Target, a DUF3572 domain-containing protein: MRQDEAEVIGVQALGWIAAKDDLLDVFMGSSGVGLDMMRENAQDPEFLASVLDFLCLDDAWVTEFCESHDLPTDRPMRARQALPGGQQVHWT

Starting nanobody (VHH): QVQLVESGGGLVQPGGRLRLSCAASGFEEEILLMQWYRQSPGTERELVAAIAAKSGATDYGDSVKGRFTISRDNAKTTVYLEMNSLKPEDTATYYCSAIDLVGVYWGRGTQVTVSS

Computed backbone of the complex, before any changes:
Amino acid sequence: MRQDEAEVIGVQALGWIAAKDDLLDVFMGSSGVGLDMMRENAQDPEFLASVLDFLCLDDAWVTEFCESHDLPTDRPMRARQALPGGQQVHWT
Amino acid sequence: QVQLVESGGGLVQPGGRLRLSCAASGFEEEILLMQWYRQSPGTERELVAAIAAKSGATDYGDSVKGRFTISRDNAKTTVYLEMNSLKPEDTATYYCSAIDLVGVYWGRGTQVTVSS
Repeated sequence: MRQDEAEVIGVQALGWIAAKDDLLDVFMGSSGVGLDMMRENAQDPEFLASVLDFLCLDDAWVTEFCESHDLPTDRPMRARQALPGGQQVHWT
Repeated sequence: QVQLVESGGGLVQPGGRLRLSCAASGFEEEILLMQWYRQSPGTERELVAAIAAKSGATDYGDSVKGRFTISRDNAKTTVYLEMNSLKPEDTATYYCSAIDLVGVYWGRGTQVTVSS
């Protein structure tokens, strides 16, 4: 998967999270990212990687996101791997 | 008030071309992504093309790669979908969509019919 494709999926995931009122607040709380920082960095590949990390914490969220976007359920994880830090996420 | 208004749909013969337009207005947050989806009766909505507002990063559905091109105007208020080599399988309602930090927005759709 190309980084361009992964960036698009990252923004789609952010929009899906934002449309669910409770999830955006949970994302900001768990990541330490405030609303102003989100506005400044919402299209930054490193930020989008963190959005996908958050989405992938819950299989139900991944399933719902993928169904609403007609995507294979492995697509968010593959997009994460194409973004900054993706190949290093599995290292100890 | 946020609005997305599609235009440019119509009836075209196989192998033909169409250019769809989507005008965005009323956004108070910065638009992050603009995209085109399509849906035929009895199917689920599928991604056709998307373009990130700042980086210009693009993604295309596998069935349209090499035939369709997404672009934005200089003012970045209008997104276009240039459709070439149209096939009967491309017959669908095409929806413009935009994403900002508030959520996801959809237009009303424009019909594209490819028939001989």

The site was a mostly helical face of the target, with hydrophobic V8, V11, L14 and M38 bordered by acidic D4, E5 and E7 and by Q12, R39 and Q43. All three CDRs and part of the framework touched it. Numbering is sequential along each chain and follows no antibody scheme.

All structures and effects on binding here are a model's predictions, not measurements. Each mutant was built on, and compared with, the best design so far, called the template.

## Mutant 1: V104R

V104, in CDR3, packed against target G15. With V104R, the binder appeared to bind more tightly in the model, and this mutant became the template.

The arginine hydrogen-bonded to the backbone of target S68 and lay against H69. Framework R45 also gained a salt bridge to target D70, although binder L32 lost contact with target Q43. A long hydrogen-bond donor probably reached partners that valine could not.

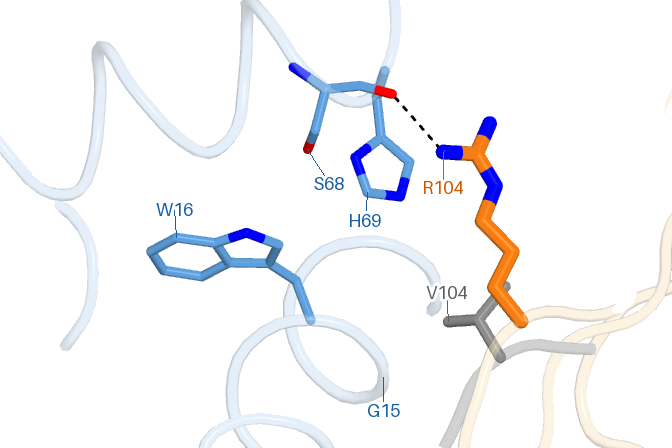
V104R near target G15, S68 and H69, with the old side chain gray, the new one orange and target residues blue. Only one of the repeated predictions is pictured each time, with dashes for its possible hydrogen bonds; the text counts only contacts that most of the models share.

## Mutant 2: L101I

L101, in CDR3, rested on target L14, M38 and R39. With L101I applied, predicted binding was reduced, and leucine stayed.

Isoleucine touched the same residues, so the contacts do not explain the loss. Branching closer to the backbone may have fitted this patch less well.

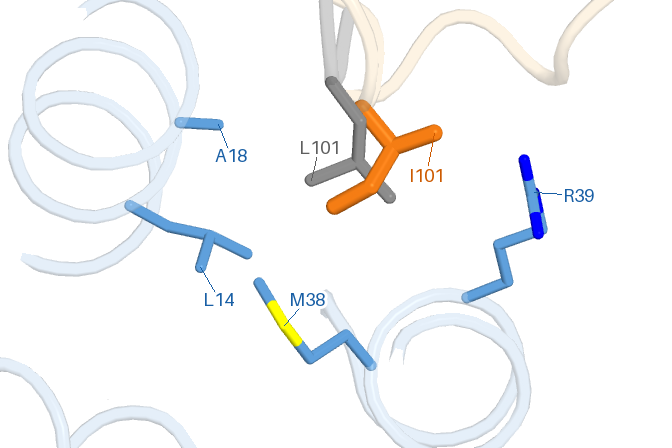
L101I beside target L14, A18, M38 and R39.

## Mutant 3: S55T

S55, in CDR2, hydrogen-bonded to target E7 and made a backbone hydrogen bond with Q43. In silico, the S55T variant's affinity was on par with the template's, and serine was retained.

Threonine only grazed these residues, which suggests that serine's hydrogen bonds had contributed little.

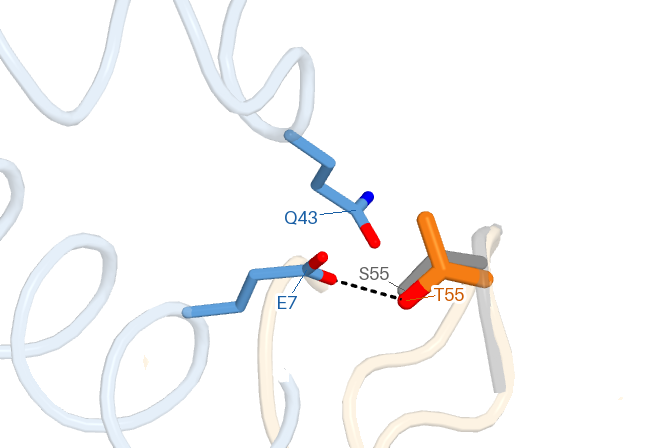
S55T beside target E7 and Q43.

## Mutant 4: L33H

L33, in CDR1, packed against target V8, V11 and Q12. With L33H, the binder was predicted to bind far less tightly, and the template stood.

The model could not place this mutant on the target with confidence, leaving no contacts to interpret. A polar ring was probably a poor partner for the target's valines.

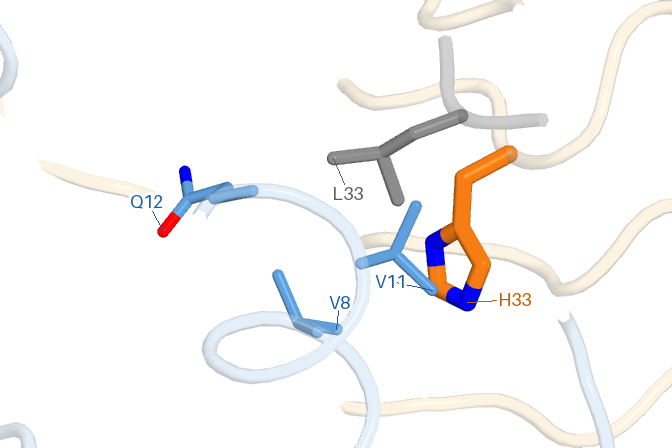
L33H with target V8, V11 and Q12.

## Mutant 5: V102Y

V102, in CDR3, only brushed target A19. With V102Y applied, modelled binding was reduced, so valine remained.

Tyrosine formed a hydrogen bond to target R39, which leaves the decline unexplained. Exposed hydrogen bonds compete with water, and this one may not have repaid the cost of accommodating the ring.

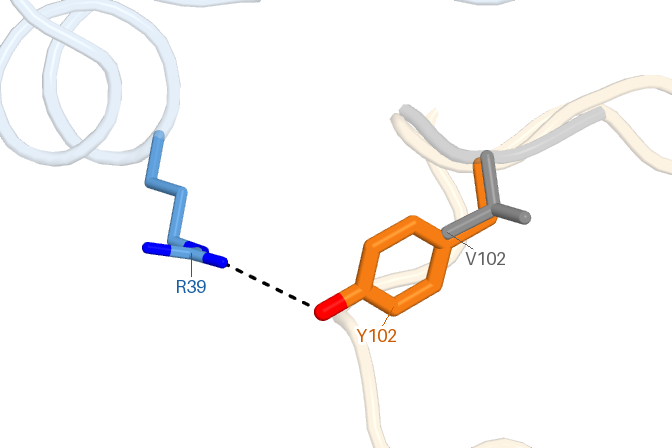
V102Y and target R39.

## Mutant 6: K54H, D100A and R104N

K54, in CDR2, packed on target Q43 and shared a backbone hydrogen bond with it. In CDR3, D100 grazed target G15, while R104 engaged S68 and H69. In silico, the triple variant's affinity fell far below the template's, and it was dropped.

Histidine preserved the contacts with target Q43, alanine had no lasting partner, and asparagine merely skimmed target A19. Binder R45 lost its salt bridge, and binder A50 left target V8. Losing the arginine's reach was a plausible cause, but no substitution was tested alone.

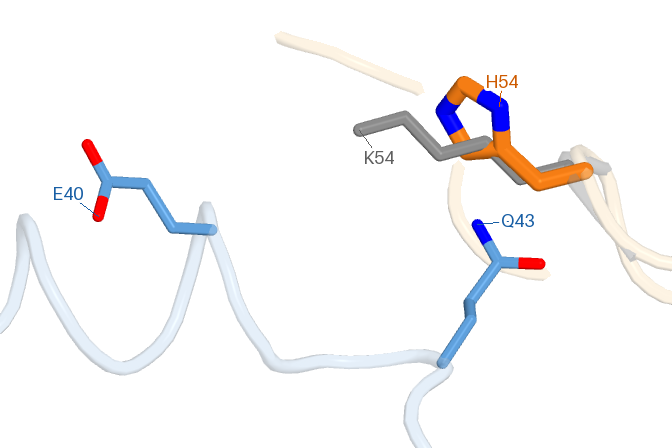
K54H near target E40 and Q43.

## Mutant 7: A52V

A52, in CDR2, made only glancing contact with target Q43. With A52V, the binder was predicted to bind more tightly, and this became the new template.

Valine packed against target E7, V8, V11 and Q43, and binder L32 regained its contact with Q43. The added methyl groups probably filled a gap over the hydrophobic helix face.

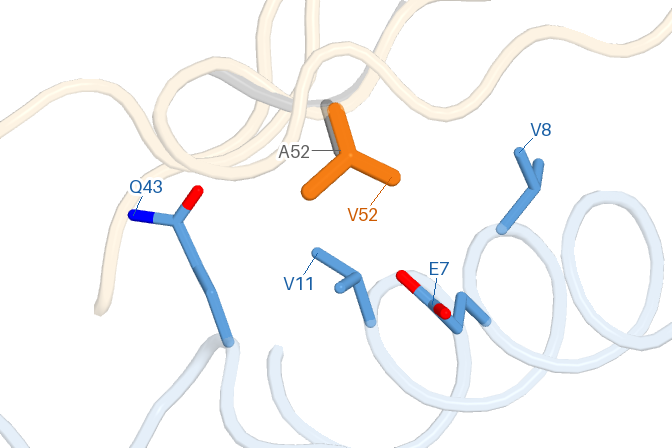
A52V among target E7, V8, V11 and Q43.

## Mutant 8: L101W

This substitution returned to L101, the CDR3 residue lying on target L14, M38 and R39. With L101W applied, computed binding was reduced, and leucine was kept.

Tryptophan retained those partners and added target A18 and A42, but binder L32 lost its packing on target V11, A42 and Q43. The ring may have crowded out this neighbor. Together with L101I, the result suggested a site sensitive to shape as well as hydrophobicity.

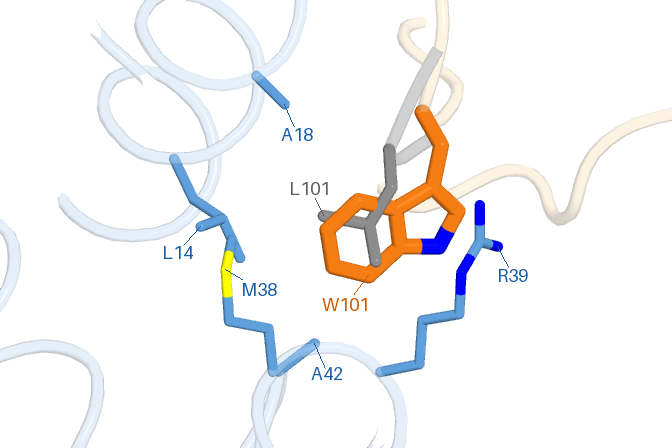
L101W with target L14, A18, M38, R39 and A42.

## Mutant 9: E30P, A57R and R104E

E30, in CDR1, lightly touched target R39 and Q43. A57, in CDR2, packed on target D4 and E7, and R104 in CDR3 hydrogen-bonded to target S68 and H69. In silico, this variant's affinity declined sharply, and the template was unchanged.

R57 formed salt bridges with target D4 and E7, but binder V52 and S55 lost their contacts with E7, and binder T58 its backbone hydrogen bond with target R2. P30 had no steady partner, and E104 kept only a hydrogen bond to target H69. Any of the substitutions could have contributed.

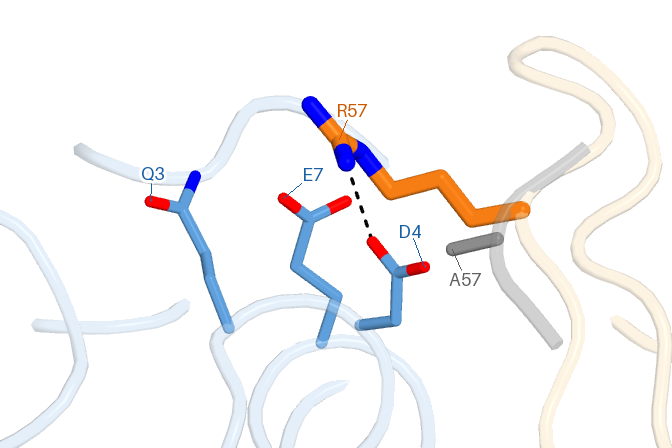
A57R near target Q3, D4 and E7.

## Mutant 10: A57H

Here A57, sitting against target D4 and E7, was changed alone. With A57H, the binder appeared to bind much less tightly in the model, so alanine stayed.

Histidine hydrogen-bonded to both acids, but binder S55 lost its hydrogen bond to target E7, and binder A53 its backbone hydrogen bond with Q43. As with arginine, new polar contacts came with losses nearby, suggesting that bulk at position 57 disturbed the seating of CDR2.

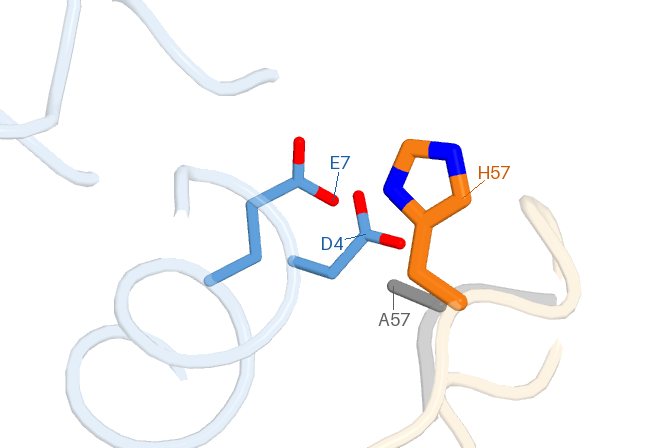
A57H beside target D4 and E7.

## Mutant 11: K54Q

K54, in CDR2, met target Q43 through packing and a backbone hydrogen bond. With K54Q applied, predicted binding was maintained, and the template kept lysine.

Glutamine made the same contacts, as histidine had. The interaction probably depended little on lysine's charge.

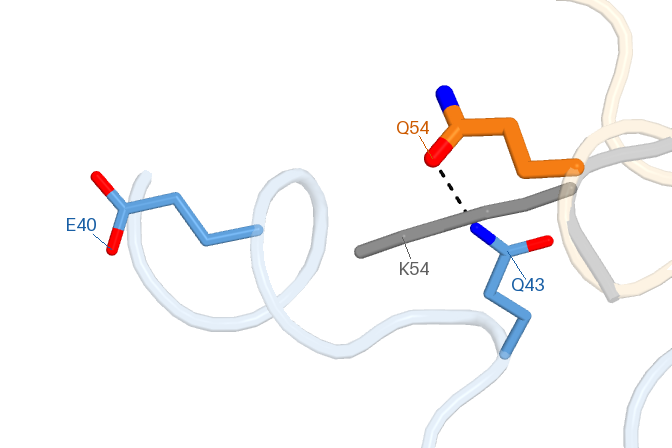
K54Q near target E40 and Q43.

## Mutant 12: Q35L, S55R and T58L

Q35, in CDR1, by now only grazed target Q12. In CDR2, S55 hydrogen-bonded to target E7, and T58 made a backbone hydrogen bond with target R2. In silico, this variant's affinity improved over the template's, and all three substitutions were carried forward.

R55 formed a salt bridge with target E7 and a backbone hydrogen bond with Q43, and packed on Q43 and P45. L58 made a backbone hydrogen bond with target D4, while L35 remained marginal. Binder A53 lost its bond to target Q43. Arginine's charge and length plausibly suited this acidic edge, but its share of the gain was not isolated.

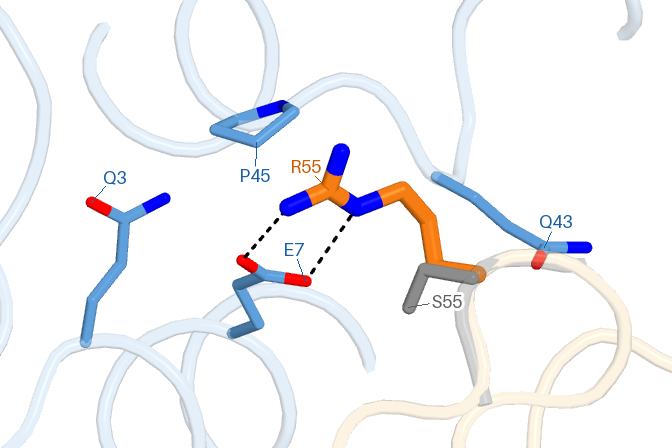
S55R with target Q3, E7, Q43 and P45.

## Mutant 13: D59R

D59, in CDR2, packed on target E5 and V8, close to the like charge of E5. With D59R, the binder was predicted to bind about as tightly, and aspartate remained.

Arginine added packing on target I9, and framework K65 gained a salt bridge with target E5. However, R59 approached the positive target R75, and binder V52 lost contact with target E7. One repulsion had apparently been traded for another.

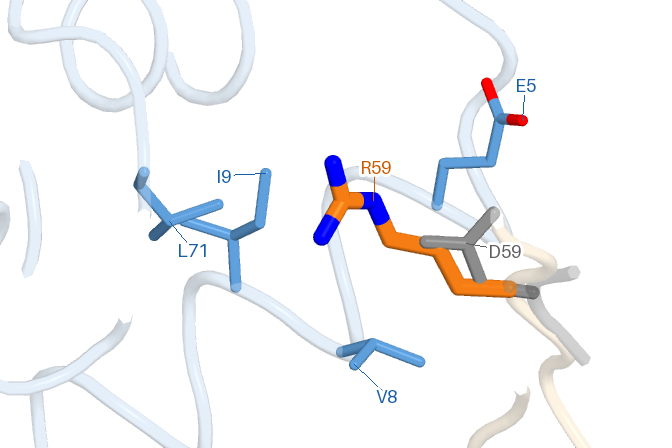
D59R beside target E5, V8, I9 and L71.

## Mutant 14: L35Q, V52A and R104E

L35 in CDR1 skimmed target Q12, V52 in CDR2 packed on target E7, V8, V11 and Q43, and R104 in CDR3 engaged target S68 and H69. With these substitutions applied, predicted binding was greatly reduced, and none was kept.

Q35 hydrogen-bonded to target Q12 and E104 to H69, but A52 barely reached Q43. Among other shifts, binder R45 lost its salt bridge to target D70. Removing V52 and R104, each favorable when introduced alone, probably accounted for much of the drop.

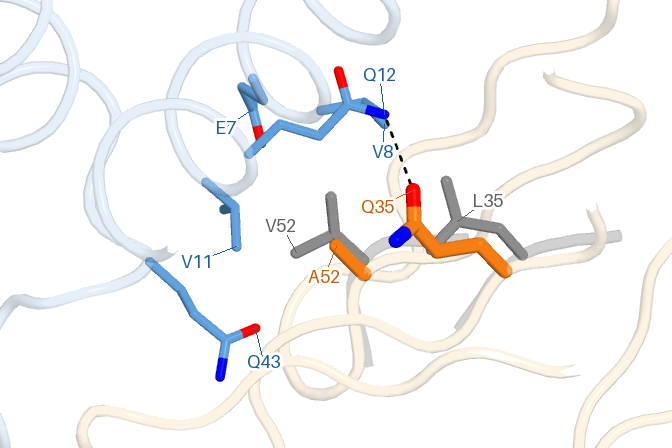
V52A and L35Q with target E7, V8, V11, Q12 and Q43.

## Mutant 15: I31D

I31, in CDR1, had only slight contact with target Q43. In silico, the I31D variant's affinity declined steeply, and isoleucine stayed.

Aspartate was equally peripheral, and binder E29 gained packing on target R39, so the contacts offer no explanation. Isoleucine may have supported the loop's shape from within the nanobody.

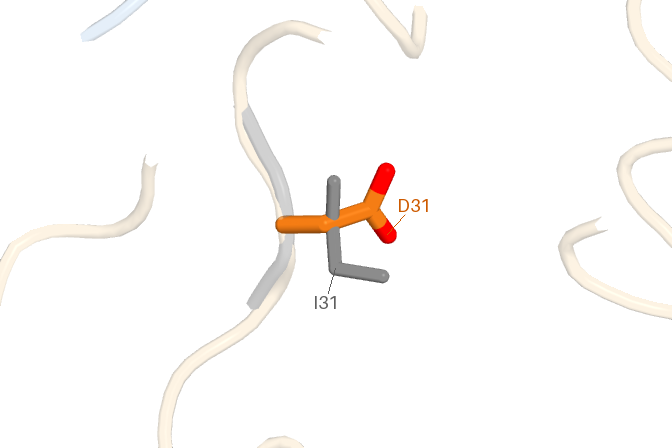
Close-up of I31D, with no target residue near enough to be drawn.

## Mutant 16: D100Q

D100, in CDR3, grazed target G15. With D100Q, the binder was predicted to bind less tightly, and the template stood.

Glutamine was just as marginal. Binder L101 and V102 gained packing on target A18, and binder E30 a hydrogen bond to target Q43, none of which explains a loss. Aspartate may have helped organize CDR3.

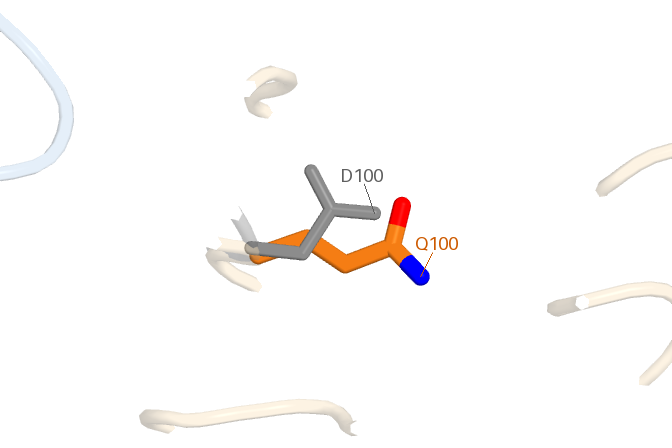
Close-up of D100Q, with no target residue within drawing range.

## The resulting design

The best design was mutant 12, carrying Q35L, A52V, S55R, T58L and V104R. Its interface was modelled with confidence, and it was predicted to bind far better than the starting nanobody.

Final sequence: QVQLVESGGGLVQPGGRLRLSCAASGFEEEILLMLWYRQSPGTERELVAAIVAKRGALDYGDSVKGRFTISRDNAKTTVYLEMNSLKPEDTATYYCSAIDLVGRYWGRGTQVTVSS

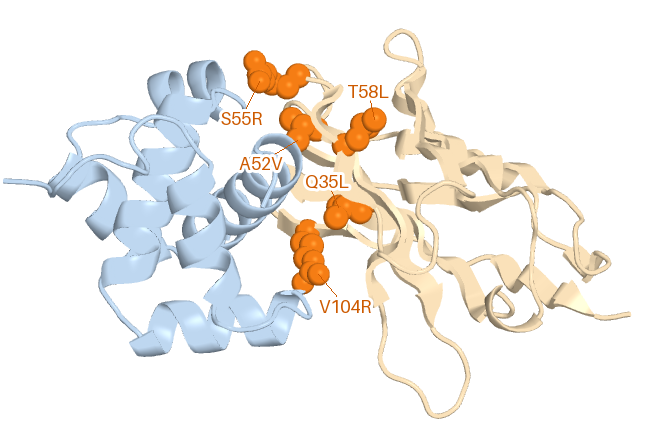
The final complex, with the target pale blue, the binder pale orange and side chains that differ from the start as orange spheres.

The predictions favor an aliphatic center: binder L33 and V52 over target V8 and V11, supported by L32 and A50, with L101 against target L14, M38 and R39. At the edges they favor a long donor, arginine, at binder position 104 to reach target S68 and H69. Binder R55 also appears to suit target E7, though it was tested only in combination. Binder E29, Y37 and R45, never varied, supply polar contacts to target R39, Q12 and D70, respectively. Positions 54 and 59 tolerated K54Q and D59R.

The predictions argue against a polar ring at binder position 33, bulk at 57, isoleucine or tryptophan at 101, and tyrosine at 102. They also favor leaving I31 and D100 in place, although these hardly touch the target. Above all, they favor new contacts that leave neighboring ones intact, since an extra hydrogen bond or salt bridge often came without any predicted gain in affinity.